The target is the antitoxin component of a HicB family toxin-antitoxin system from Campylobacterales.

Target sequence: MKKDLNYYLNLPYEIIVKKLTKEEGGGYFARYKDYPYVMGDGESEAEAIADVKEAFKFVIQTDLERGDFIREPETKTIRVNISLPKSLLEAIDKVASNRSAFLANAASRALAGQR

Starting minibinder sequence: MEEVEKKIKEYVKELEKVLSGIPGVKPKIKLFPVEDDDKLVYFLIIKISIEVDGKIIKYQVNLYVENGKFKWLFFRR

A model of the two together, with the target as the first chain:
Amino acid sequence: MKKDLNYYLNLPYEIIVKKLTKEEGGGYFARYKDYPYVMGDGESEAEAIADVKEAFKFVIQTDLERGDFIREPETKTIRVNISLPKSLLEAIDKVASNRSAFLANAASRALAGQR
Amino acid sequence: MEEVEKKIKEYVKELEKVLSGIPGVKPKIKLFPVEDDDKLVYFLIIKISIEVDGKIIKYQVNLYVENGKFKWLFFRR
Repeated sequence: MKKDLNYYLNLPYEIIVKKLTKEEGGGYFARYKDYPYVMGDGESEAEAIADVKEAFKFVIQTDLERGDFIREPETKTIRVNISLPKSLLEAIDKVASNRSAFLANAASRALAGQR
Repeated sequence: MEEVEKKIKEYVKELEKVLSGIPGVKPKIKLFPVEDDDKLVYFLIIKISIEVDGKIIKYQVNLYVENGKFKWLFFRR
């Protein structure tokens, strides 16, 4: 099955909405949880959500055209066994409460290839 | 990071001043912090509305600042 634009637009990505202070510029800010740099804004929550969805569509279209990796929302996790340097794991444990979440986020950011 | 925030705010104010001085051009700029993996990242949303012959053309640029450096996200209309 080929994953096209409609495939990604119908995945259950989470959208986070925040009301901005006057000093921040006012209105509302929205972003995709799994694409933290895909953002939109508006003078209402609904407007911000519509705006970020348009931004997301554009990003996915661009990634599909380039053949770039497209992060999917977490729906299920798979348990895997991996071997990593002990010192790396110890360093991760010192800064993260959830080792698996830390690694997944780091890998996702590296795979996105942002410049 | 407080010094970087001050510089960003200064750049944003100057940019807004320059754009506002162009007839028919109205900038709207949002600058705010977001915590990402225990780091404070500043997001910058620049919207520019340009009126030409009674028509309005809108542009948007999304940027962020990480580790004191501007990073480009995307340009859209």

All structures and binding outcomes described here were computed rather than measured.

## Mutant 1: F43M

Relative to the template, at this point the starting design, F43M made the binder an equivalent predicted binder of the target. The edit put a flexible methionine in place of an aromatic ring on the binder's second strand. Neither version docked reliably, so there were no contacts to compare.

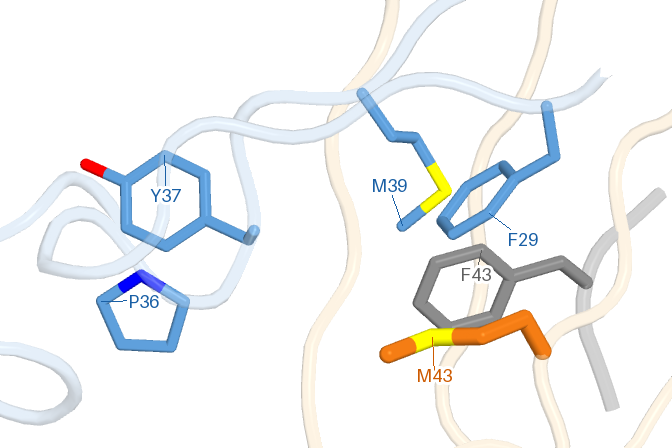
F43M with target F29, P36, Y37 and M39, showing the old side chain in gray, the new one in orange and target residues in blue. Throughout, dashed lines are the polar contacts of just the one model drawn; the discussion ignores those that don't recur across predictions.

## Mutant 2: F32L and W72E

F32L and W72E together seemed to leave predicted affinity intact. They removed aromatics from the first and fourth strands and added a negative charge, but the binder still had no settled position on the target.

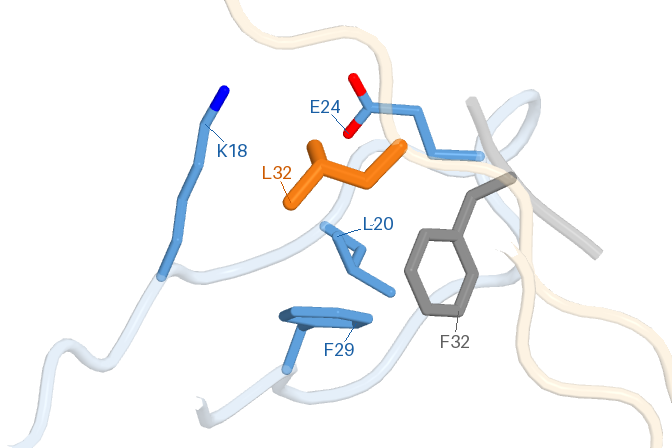
F32L with target K18, L20, E24 and F29.

## Mutant 3: N62G

Bearing N62G, the binder was predicted to bind with unchanged strength. This deleted an amide from the third strand, but without a defined complex, the result said little about that side chain's value.

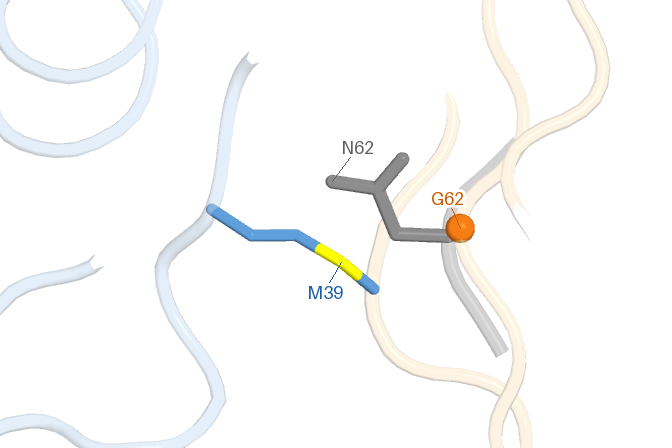
N62G with target M39.

## Mutant 4: F74Y

F74Y was neutral with respect to computed affinity. Adding a hydroxyl to this fourth-strand ring left the docking as uncertain as before.

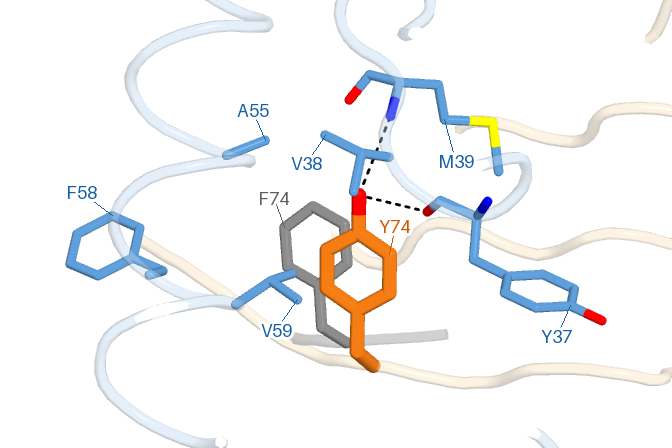
F74Y with target Y37, V38, M39, A55, F58 and V59.

## Mutant 5: Y64G

The binder bearing Y64G was expected to stick about as well as the template. It lost a whole ring from the third strand, but there was no dependable interface to disturb.

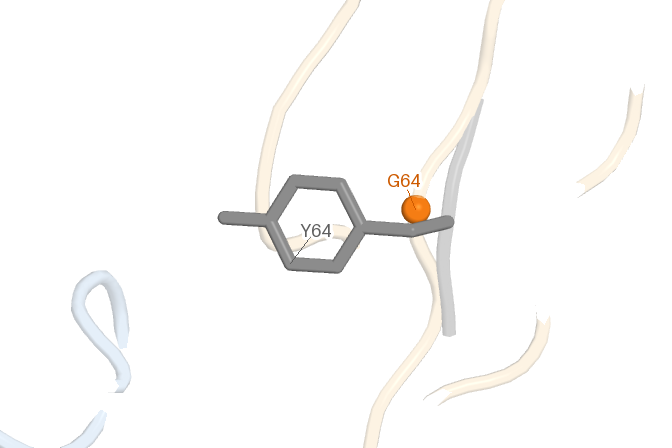
Y64G, with the old binder laid onto the new pose and no target residue close enough to draw.

## Mutant 6: K30E and F43Q

K30E and F43Q made the design a poorer predicted binder than the template. One reversed a charge on the first strand, and the other made a second-strand position polar. With neither design convincingly placed, contacts could not explain the drop, and the starting design remained the template.

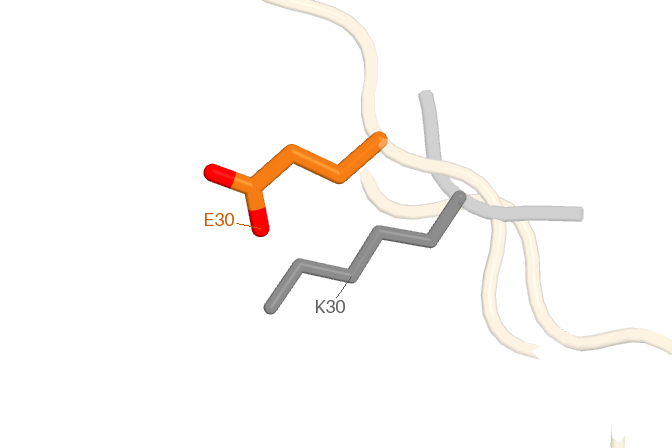
K30E, with the old binder laid onto the new pose and no target residue close enough to draw.

## Mutant 7: Y64F and F75E

Y64F with F75E appeared to leave modelled affinity where it was. Removing a hydroxyl from the third strand and trading a fourth-strand ring for an acid again produced no trustworthy complex.

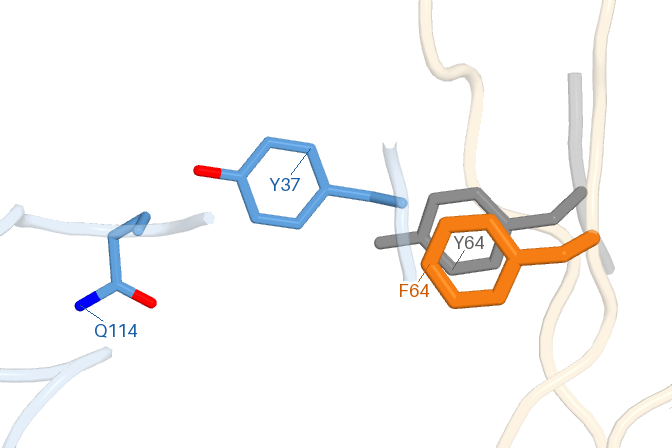
Y64F with target Y37 and Q114.

## Mutant 8: L63I and W72I

Bearing L63I and W72I, the binder was predicted to bind far more strongly, and it became the template. It now docked in a defined way, yet I63, on the third strand, only grazed target M39, and I72, on the fourth, made no lasting contact.

The gain was therefore probably indirect. Isoleucine is β-branched and favors strands, so the edits may have steadied the sheet that presents the binding side chains. Neither was tested alone, so the credit belongs to the pair.

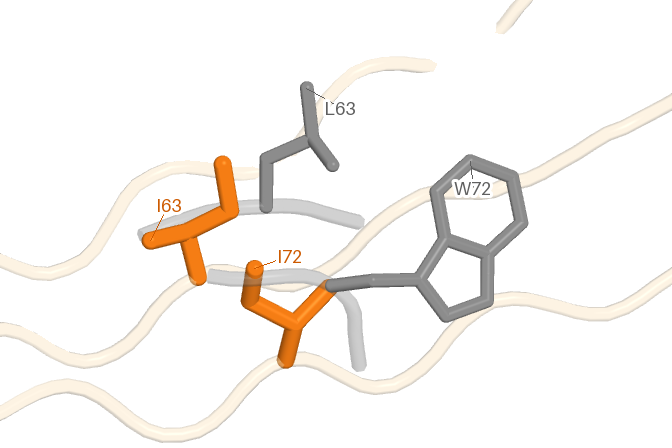
W72I and L63I, with no target residue close enough to draw.

## Mutant 9: Q60L and L73K

Q60L and L73K sharply reduced predicted affinity, and the defined docking was lost. In the template, Q60 on the third strand hydrogen-bonded to the backbone of target M39, while L73 on the fourth lay against the target's helical F58 and V59. A leucine side chain cannot make that bond, and lysine brings charge to a greasy patch, so either edit could have been responsible.

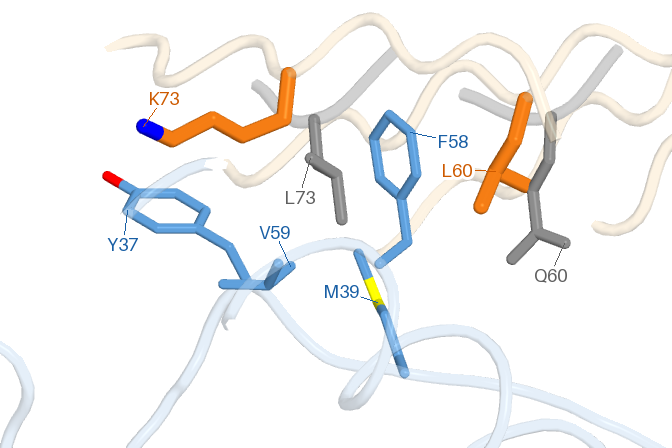
L73K and Q60L with target Y37, M39, F58 and V59.

## Mutant 10: K28H and K30R

The binder bearing K28H and K30R was modelled to stick as well as the template, which was retained. On the first strand, K28 had formed a salt bridge with target E43, whereas histidine hydrogen-bonded to target D41. R30 preserved the lysine's salt bridge to D41, its packing against target L20 and D41, and its bond to the G26 backbone, while packing on G25 gave way to a backbone hydrogen bond. Arginine evidently could do much the same job.

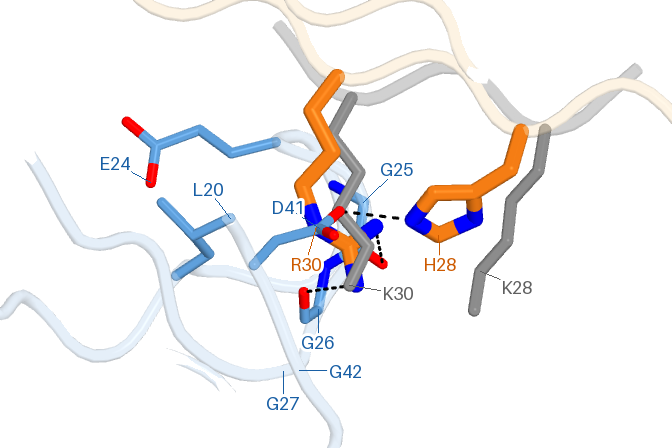
K30R and K28H with target L20, E24, G25, G26 and D41.

## Mutant 11: F43D

Relative to the template, F43D gave an equivalent predicted binder and was not kept. The phenylalanine had rested on target F29, R31 and M39. Aspartate gave up F29, still touched M39 and formed a salt bridge with R31.

Elsewhere, binder K9 paired with target E23, and binder K30 reached target E43 and the G42 backbone. Binder F32 lost target L20 and E24, and binder N62 lost its bond to the M39 backbone. The new polar contacts plausibly offset these losses.

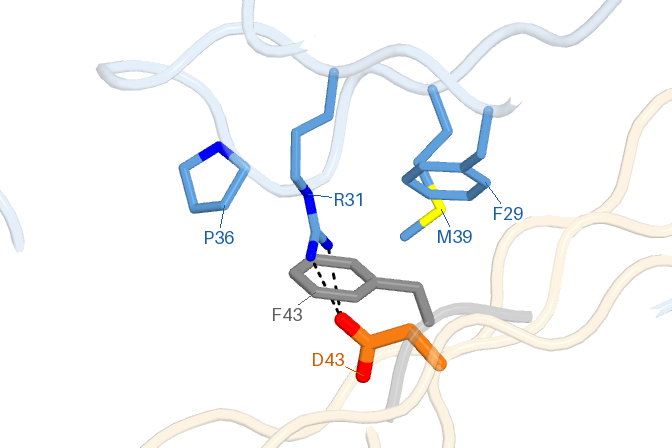
F43D with target F29, R31, P36 and M39.

## Mutant 12: K30F

K30F seemed to diminish predicted affinity. The ring packed against target L20, G25 and D41 just as lysine had, but could supply neither the salt bridge to D41 nor the hydrogen bond to the G26 backbone. Binder I45 also lost touch with target G40. Since arginine had been tolerated here, the positive, hydrogen-bonding tip was probably what mattered.

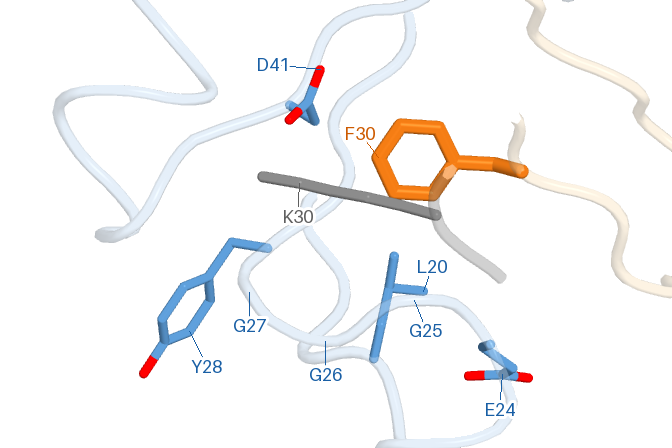
K30F with target L20, G25, G26 and D41.

## Mutant 13: Y64R and F75K

Bearing Y64R and F75K, the binder was expected to bind much less strongly, and it no longer docked reliably. Y64 had lain against target loop residues P36 and Y37, and F75 against the target's helical A55 and F58. Flexible, charged side chains are likely poor substitutes for rings on such nonpolar surfaces, though the two effects could not be separated. Earlier edits at these positions had looked harmless, but in a design with no defined interface to lose.

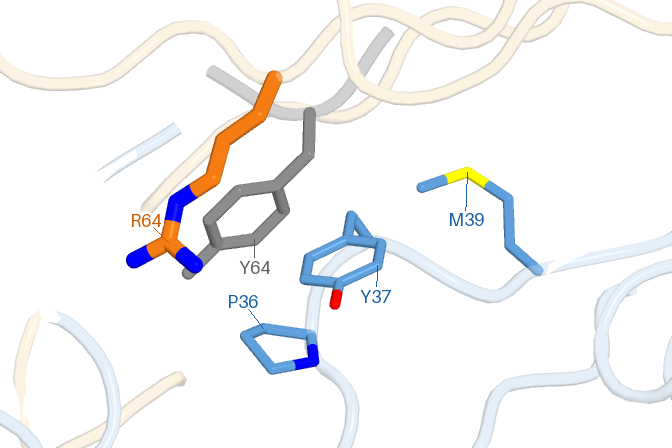
Y64R with target P36, Y37 and M39.

## Mutant 14: N62D and I63Q

N62D and I63Q greatly reduced computed affinity, leaving the binder's placement uncertain. N62 had hydrogen-bonded to the backbone of target Y37 and M39 and packed against M39. Aspartate has nearly the same shape but cannot donate a hydrogen bond, and would be repelled by backbone carbonyls. I63 had only brushed M39, so any harm from glutamine more likely came through the binder's own fold.

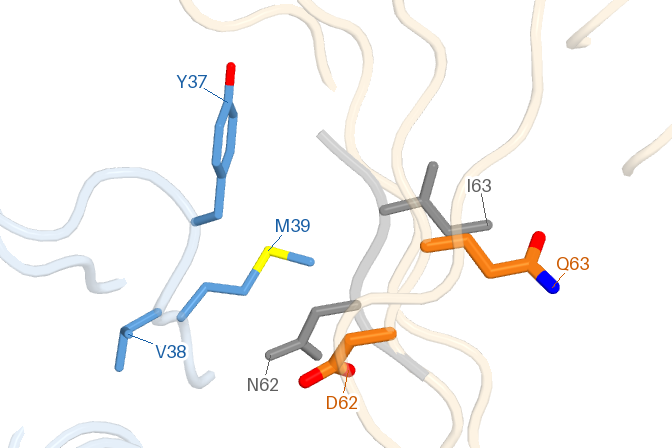
N62D and I63Q with target Y37, V38 and M39.

## Mutant 15: I45L and K58R

The binder bearing I45L and K58R was predicted to stick better than the template, and replaced it. On the second strand, I45 had packed against target F29, M39 and G40, and leucine kept all three while adding D41. Branching farther from the backbone may let it cover this stretch of target strand more fully. Position 58, on the binder's third strand, had no persistent contact with either side chain, although a contribution from arginine could not be excluded.

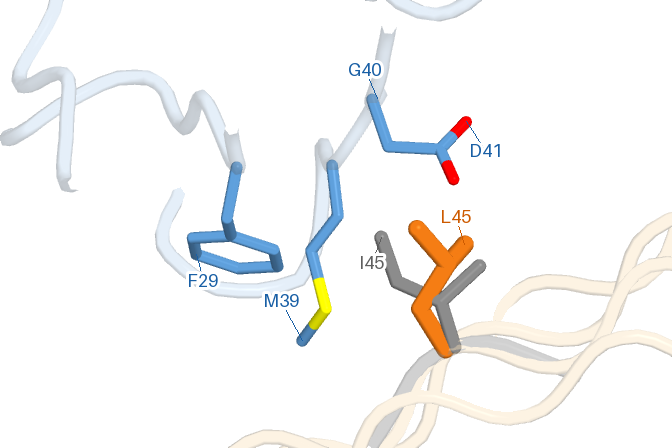
I45L with target F29, M39, G40 and D41.

## Mutant 16: L31F

Relative to the template, L31F made the design a better predicted binder, and it was carried forward. Both leucine and phenylalanine at this first-strand position made the same backbone-to-backbone hydrogen bond with target E24, so the contacts did not explain the gain. The larger ring may have helped hold the strand in place.

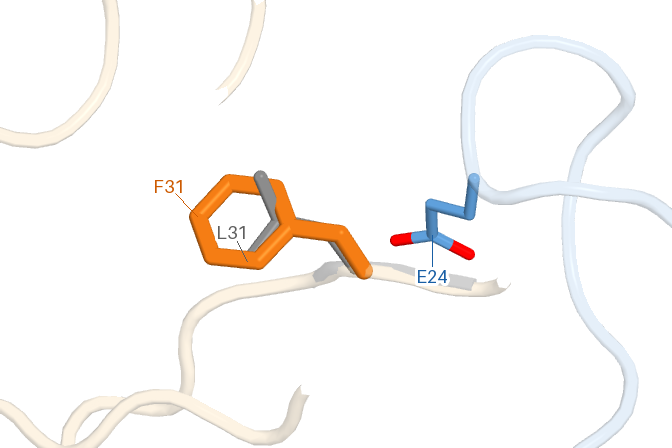
L31F with target E24.

## Mutant 17: K39D

K39D seemed to leave predicted affinity intact and was not adopted. Neither lysine nor aspartate at this second-strand position engaged the target consistently. A salt bridge appeared between binder K9 and target E23, with no evident benefit.

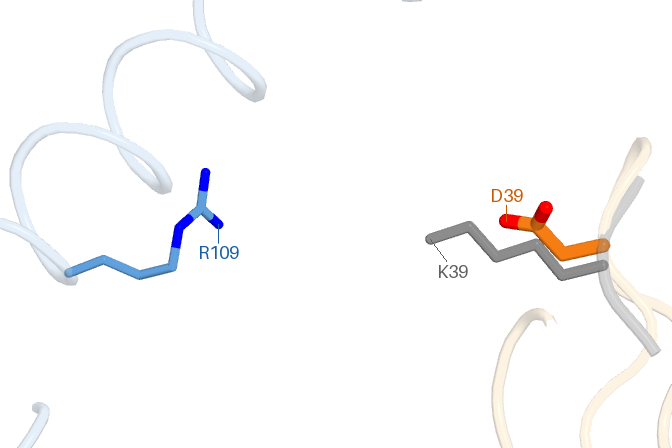
K39D with target R109.

## Mutant 18: V34D

Bearing V34D, the binder was modelled to bind more strongly, and it became the template. This first-strand position had no stable target contact before or after the edit. An effect on the binder's conformation or overall charge was possible, but the contacts offered no explanation.

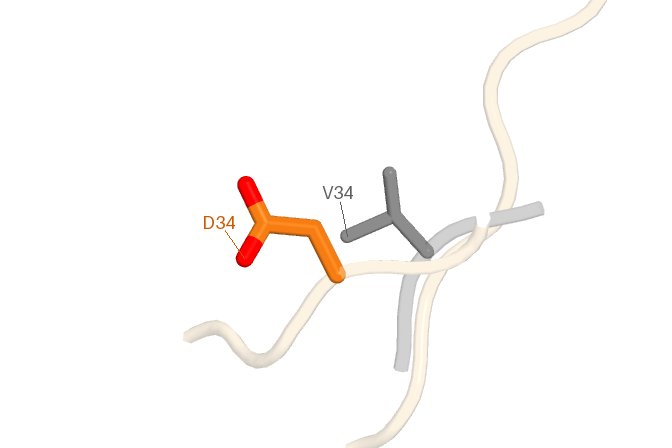
V34D, with no target residue close enough to draw.

## Mutant 19: N62I

N62I severely reduced predicted affinity, and the binder lost its defined position. In this template, the asparagine hydrogen-bonded to the backbone of target Y37 and packed against M39. Isoleucine offers packing but no side-chain hydrogen bond. As a single edit, it pointed to the amide's importance more directly than the earlier pair containing N62D.

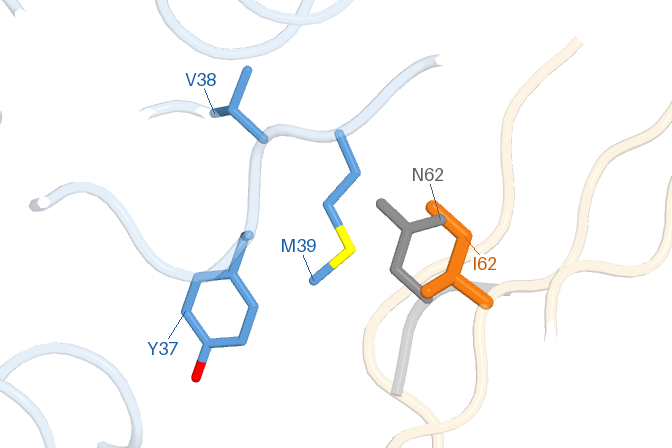
N62I with target Y37, V38 and M39.

## What the target wants

The best design overall was mutant 18, carrying L31F, V34D, I45L, K58R, L63I and W72I. It was predicted to bind far better than the start, with a well-defined interface.

Final sequence: MEEVEKKIKEYVKELEKVLSGIPGVKPKIKFFPDEDDDKLVYFLLIKISIEVDGKIIRYQVNIYVENGKFKILFFRR

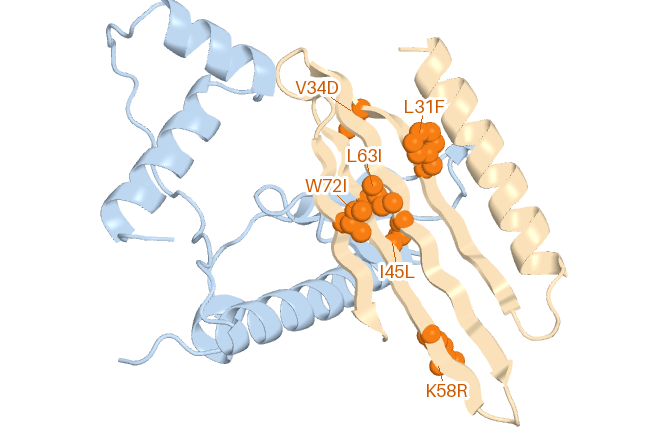
The final complex, with the target in pale blue, the binder in pale orange and side chains that differ from the start as orange spheres.

The predictions favor positive side chains facing the target's acids. Binder K28, K30 and K47 formed salt bridges with target D41, and K47 and R77 with target D51. Position 30 accepted lysine or arginine and did worse with phenylalanine.

They also favor nonpolar cover for the target's hydrophobic surfaces: binder F32 and L45 around target F29, binder Y64 on target P36 and Y37, and binder L73 and F75 on the helix bearing A55, F58 and V59. Position 43, beside target R31, accepted either a ring or an acid. Between these patches, the models favor amides at binder Q60 and N62 to hydrogen-bond with the backbone of target M39 and Y37.

The edits to avoid, by these predictions, are those that remove these amides or put positive charges at binder 64, 73 and 75, although only N62 was isolated in a docked design. Positions with little or no side-chain contact also deserve attention, since the predictions favored F31, D34 and the I63 and I72 pair, perhaps for their support of the binding sheet.